Minibinder swaps against a Psychromonas chalcone isomerase family protein

The target is a chalcone isomerase family protein from Psychromonas.

Target sequence, possibly one domain of the protein: MFKICRNVGLLFFSLLFMNAINAETNIDHNNTQWPTTLSSYQQQHELKFVGNAVYSVLFWDLYKSQLSTSSGQYSQLSSHDDLIYKIEYLKDVSAVDLVEYTIEQWQHLAINEQQYKDYLPQLTAIWPNIKAGDSLALVVQNNSSAFYYNGELLGAMTGEHFATLFLDIWLSKNTSEPKLRAQLLGRTVND

Starting minibinder sequence: MRELTPREREHAARRGFIIWRILFPDAGIDLTPEELAALRRRQEAGATPLQIARVMERLAEERA

The two are predicted to dock like this:
Amino acid sequence: MFKICRNVGLLFFSLLFMNAINAETNIDHNNTQWPTTLSSYQQQHELKFVGNAVYSVLFWDLYKSQLSTSSGQYSQLSSHDDLIYKIEYLKDVSAVDLVEYTIEQWQHLAINEQQYKDYLPQLTAIWPNIKAGDSLALVVQNNSSAFYYNGELLGAMTGEHFATLFLDIWLSKNTSEPKLRAQLLGRTVND
Amino acid sequence: MRELTPREREHAARRGFIIWRILFPDAGIDLTPEELAALRRRQEAGATPLQIARVMERLAEERA
């Protein structure tokens, strides 16, 4: 007789206790402690220059970018290699166009929509409209990543594969811009 | 170069459309992959920005 009442009581306490635990565990189980500024991150972490490039179409420069890693090289992302990929824009770019270009680039790489679709609401929530002269940087650490806008933290991305998918746009062997890739990797595309 | 597949052409066209919208937000012209490739060939052959702009104006007139 009391087993049923005790079980109901235990489930009730478990639901209340789970609600408190869920609140704490739902705060951010991917929460790497991200410094509020990129400068503070760089002071705490030694990253080495890998390469830089200017992305141009015809006569127009769209952005400059720079890659830095803890090893000073990049062949593929690993959990032990910290990374900063920083883009300095030379044109205004809307948040909508940032997302549309990212989707198109993932589709170019033949990345399945199921692999990236859940990232789209997160990107839409955090990416601002870009003004010429602004910067957007991805910082990667321990398979976690966060965006910085003009050196200020925008937000962390959830999902352990985002950084690889995003960086592959520029750094995959199948990138749409192989000359840009070579420059970002510090390889021979010299004057 | 090799001929692009239809899927590759569609992706290149979408990419060109987005880039063009960024570069010229008020122009209202969407470049096809073939048109973008042709403009790149003109640039490589020494076309000036004014010459490229005149080609783009003609393309806009043809699509109106």

All structures here are computed, and each swap's effect comes from comparing predicted interfaces, with nothing measured.

The first design makes the swap L39Y in the binder's second helix, where the leucine rests against target L58. Predicted affinity falls. The variant has no reliable placement on the target, so its contacts are unknown, though the larger, more polar tyrosine may fit poorly beside L58.

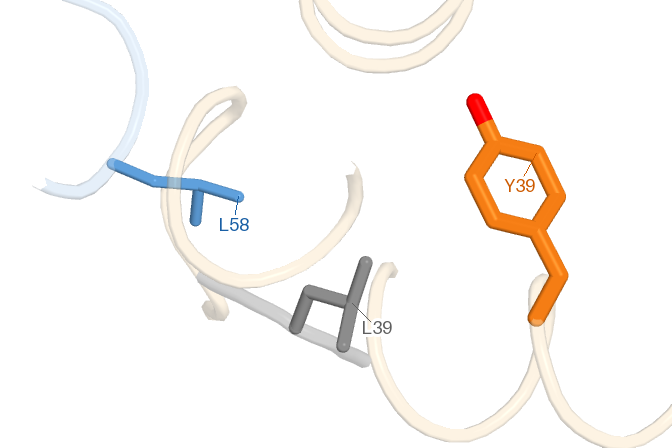
L39Y overlaid on the parent's pose near target L58, with the old side chain in gray, the new one in orange and target residues in blue. Dashes in these pictures mark polar contacts in a single prediction; only those that persist from model to model count as bonds in the text.

The next design tries D26N in the first helix, at an aspartate with no consistent target contact. The swap is predicted to be deleterious, and the starting sequence remains the parent. How this variant docks is uncertain, and the contacts do not explain the loss.

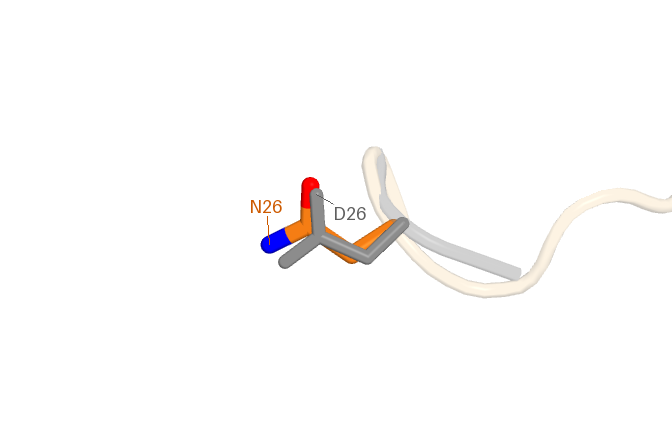
D26N, with no target residue near enough to be drawn.

R21I replaces a first-helix arginine that forms salt bridges with target D97 and E100. The result is a large predicted loss. No dependable binding mode emerges, probably because a short hydrocarbon side chain cannot pair with those acidic residues.

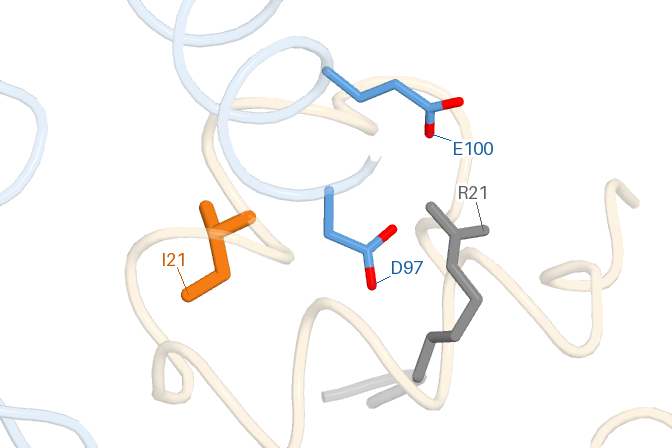
R21I overlaid on the parent's pose, with target D97 and E100.

P25H changes a first-helix proline that makes no lasting contact with the target. Predicted affinity rises, and this design becomes the parent. The histidine finds no regular partner either, but the binder shifts on the target. Binder R15 gains a salt bridge to target E177, and binder F17 and I18 gain backbone hydrogen bonds to target E104. Meanwhile, binder H11 stops packing against target Q107, binder R14 loses its hydrogen bond to that glutamine, and R15 no longer packs against E104. The benefit seems indirect: removing proline's backbone constraint may let the helix settle differently.

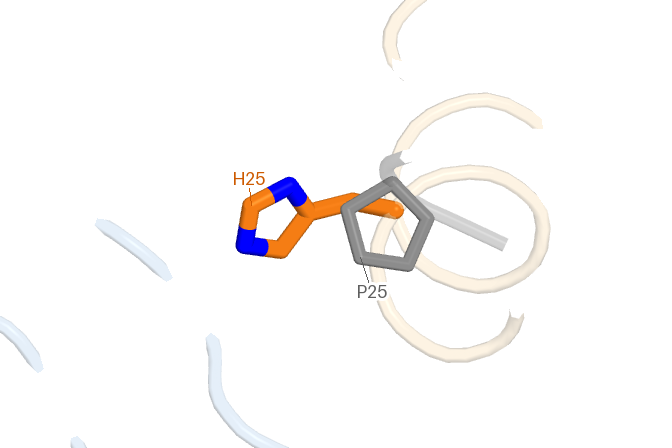
P25H, with no target residue near enough to be drawn.

R14H alters a first-helix arginine that now only grazes target H108, T175 and S176. The swap is predicted to be neutral and is not kept. The histidine holds no persistent contact, which suggests that the arginine contributes little in this pose.

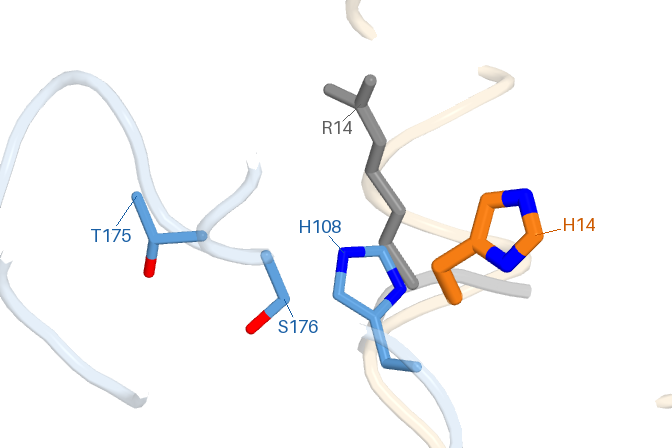
R14H, with target H108, T175 and S176.

I22L exchanges a first-helix isoleucine, nestled against target V93 and D97, for its isomer. Predicted affinity falls sharply, and the binder can no longer be placed with confidence. Since size and hydrophobicity hardly change, shape is the likely cause: leucine branches farther from the backbone and may not fit the same surface.

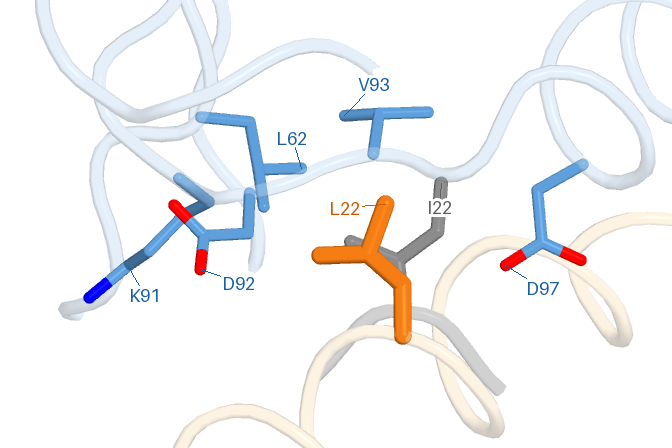
I22L, with target L62, K91, D92, V93 and D97.

R14S puts a small polar residue in place of the arginine that brushes target H108, T175 and S176. Predicted affinity is essentially unchanged, so the parent stays. The serine lies against target H108 and makes a backbone hydrogen bond with target Q105. Together with R14H, this suggests that the position needs neither length nor positive charge in this parent.

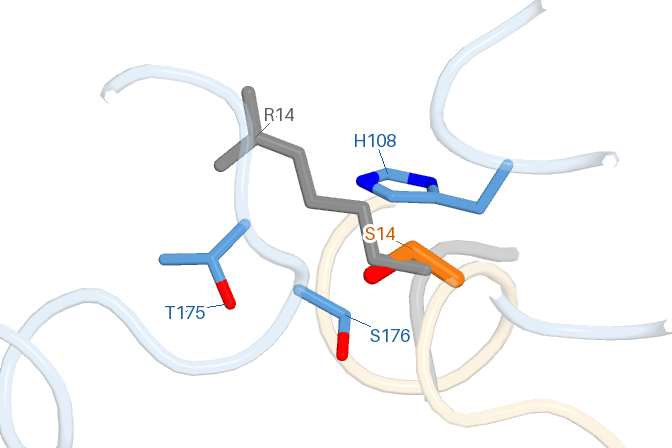
R14S, with target H108, T175 and S176.

D26E lengthens the binder's aspartate, which in the current parent leans on target K91 and forms a salt bridge with it. This brings a predicted loss. The glutamate still touches K91, but the salt bridge is gone and its negative charge sits close to target D92. The extra reach probably trades attraction for repulsion.

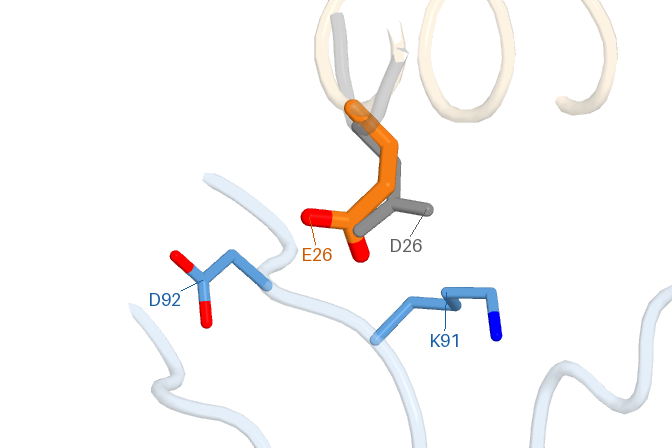
D26E, with target K91 and D92.

W20F shrinks a first-helix aromatic residue that lies against target V57 and W60. It is predicted to be strongly deleterious. The modelled complex is too uncertain to show new contacts, but phenylalanine plausibly covers too little of this hydrophobic patch to stand in for tryptophan.

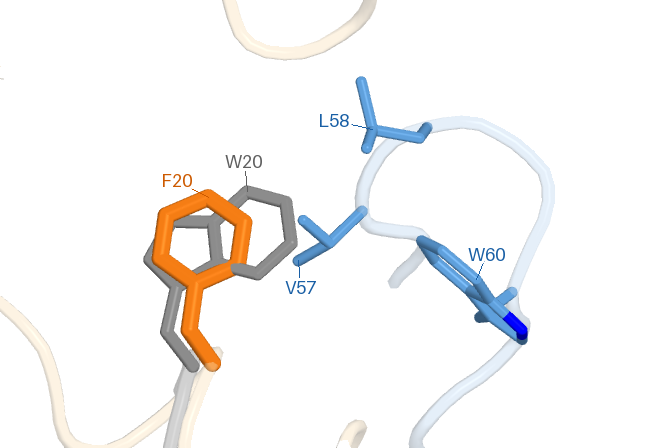
W20F, with target V57, L58 and W60.

R21H puts histidine in place of the arginine that pairs with target D97 and E100. Predicted affinity falls steeply, and no trustworthy docking arrangement appears. Histidine is polar, but it is shorter than arginine and mostly uncharged at neutral pH, so it probably cannot sustain the salt bridges.

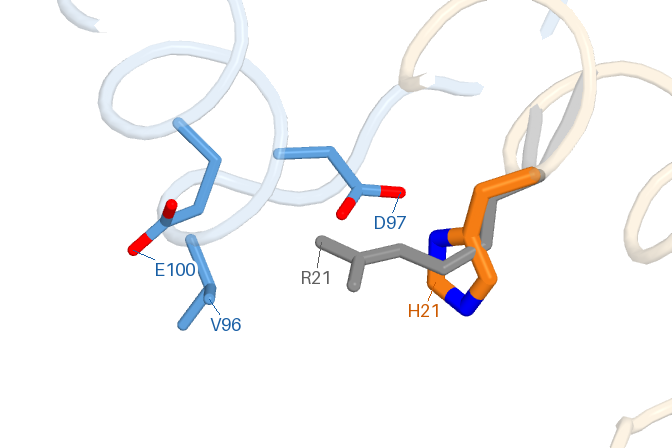
R21H, with target V96, D97 and E100.

D26N is now made in the parent carrying P25H, where the aspartate packs against target K91 and pairs with its charge. The outcome is a large predicted gain, and this design becomes the parent. The asparagine gives up the salt bridge, but rests against both K91 and target D92 and hydrogen bonds to the D92 backbone. Farther along the helix, binder R7 gains hydrogen bonds to the backbone of target Q107 and H108, and binder H11 gains one to target E104. The binder also loses R15's salt bridge to target E177, F17's backbone bond to target E104 and I18's packing against target D97.

A neutral amide can donate a hydrogen bond and approach D92 without repulsion, which may explain the gain. The same swap is predicted to be deleterious in the starting design, so its value depends on P25H, presumably because the shifted pose brings position 26 within reach of this target loop.

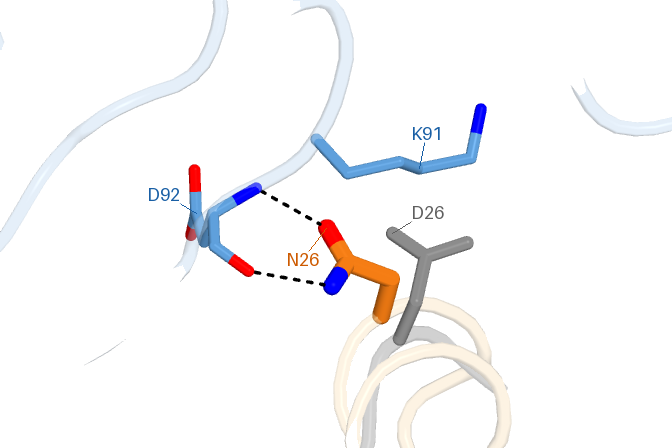
D26N, with target K91 and D92.

N26F places an aromatic ring where the asparagine touches target K91 and D92 and bonds to the D92 backbone. A large predicted loss follows. The phenylalanine keeps only the K91 contact, and the binder moves. Binder F17 and I18 pick up contacts with target E104, while the hydrogen bonds from binder R7 and H11 disappear. Added bulk apparently cannot replace a well-placed polar group here.

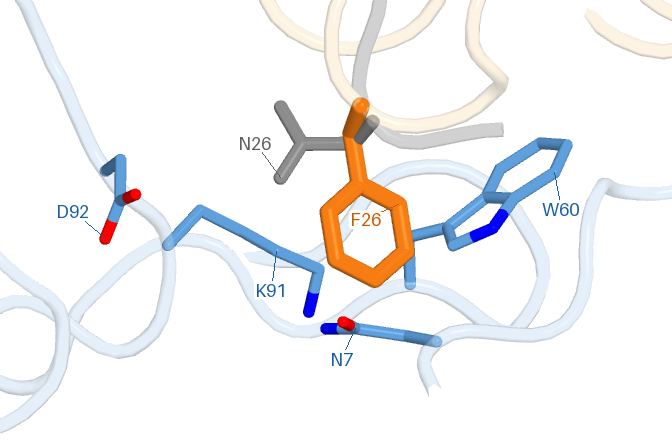
N26F, with target N7, W60, K91 and D92.

M56E changes a third-helix methionine that sits against target W60. Predicted affinity falls markedly. The glutamate only skims W60, and binder R7 and H11 again lose their hydrogen bonds as F17 and I18 gain other contacts. A carboxylate is costly to remove from water, so it is probably a poor partner for this aromatic surface.

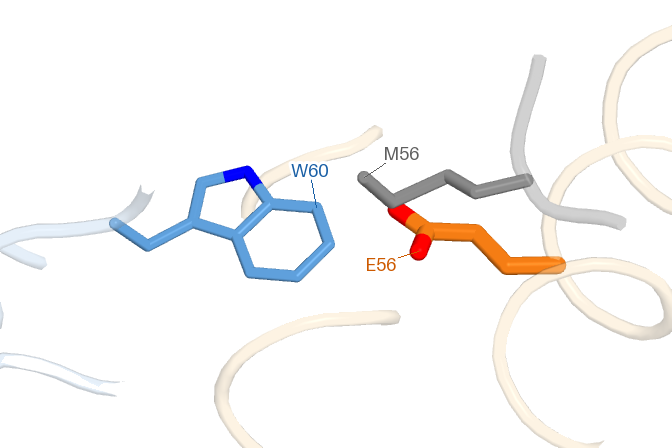
M56E, with target W60.

R21E reverses the charge of the binder residue that bridges target D97 and E100. The swap is predicted to be highly deleterious. The glutamate ends up near both acids and likely repels them. Binder R14 and R15 make new polar contacts, including a salt bridge from R15 to target E177, but the hydrogen bonds from binder R7 and H11 are lost.

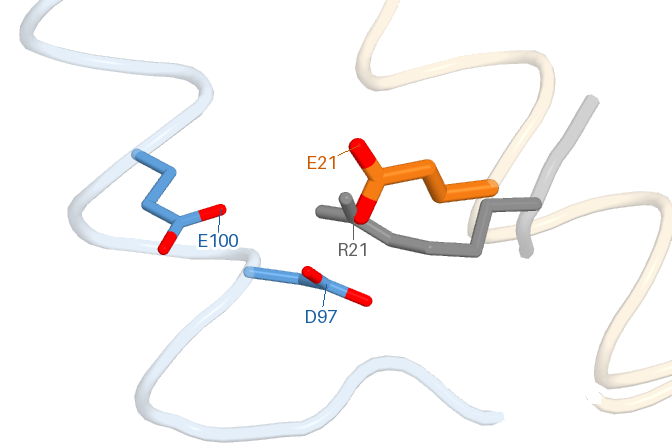
R21E, with target D97 and E100.

R21F substitutes an aromatic ring for the same arginine, the partner of target D97 and E100. The predicted loss is large. The phenylalanine makes no sustained target contact. Elsewhere, binder H11 meets target E100, binder R14 pairs with target D97 and binder G16 makes a backbone hydrogen bond to target E104, while the R7 and H11 hydrogen bonds vanish. These rearrangements apparently cannot make up for the missing positive charge at position 21.

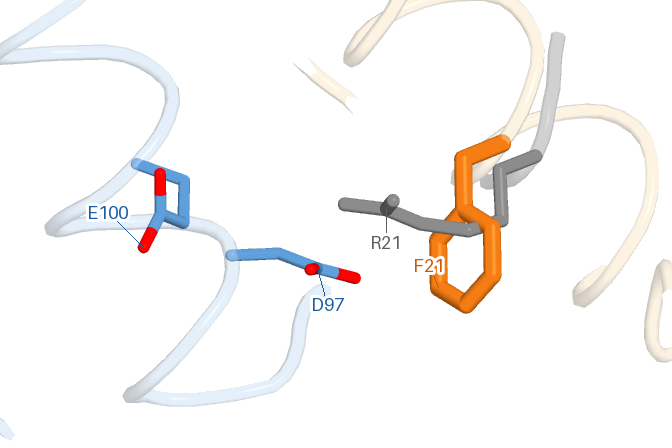
R21F, with target D97 and E100.

The best design overall carries P25H and D26N, a large predicted gain over the start, and its interface is modelled with confidence.

Final sequence: MRELTPREREHAARRGFIIWRILFHNAGIDLTPEELAALRRRQEAGATPLQIARVMERLAEERA

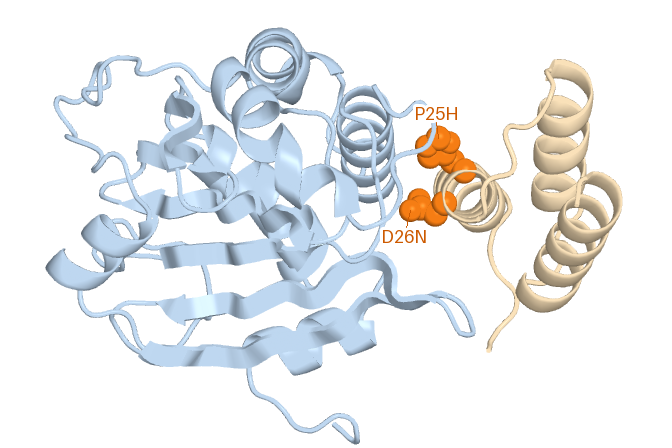
The whole final complex, with the target in pale blue, the binder in pale orange and the side chains changed by P25H and D26N as orange spheres.

The predictions favor a binder whose first helix carries most of the interface. They call for arginine at position 21, facing target D97 and E100: isoleucine, histidine, glutamate and phenylalanine each bring a large predicted loss. At position 26 they favor asparagine against the target's K91 and D92 loop, provided P25H is also present, and they disfavor a longer acid or a bulky ring. Binder R7 and H11 add hydrogen bonds around target E104, Q107 and H108, although no swap tests either directly.

The favored hydrophobic contacts are tryptophan at binder position 20 against target V57 and W60, isoleucine at 22 against target V93 and D97, and methionine at 56 against target W60. Binder position 14 looks tolerant, but it is tested only before D26N is adopted, and its arginine engages target E104 and Q107 in the final design. Beyond keeping the charge at 21, the predictions favor avoiding a smaller ring at 20, altered branching at 22, tyrosine at 39 and a negative charge at 56.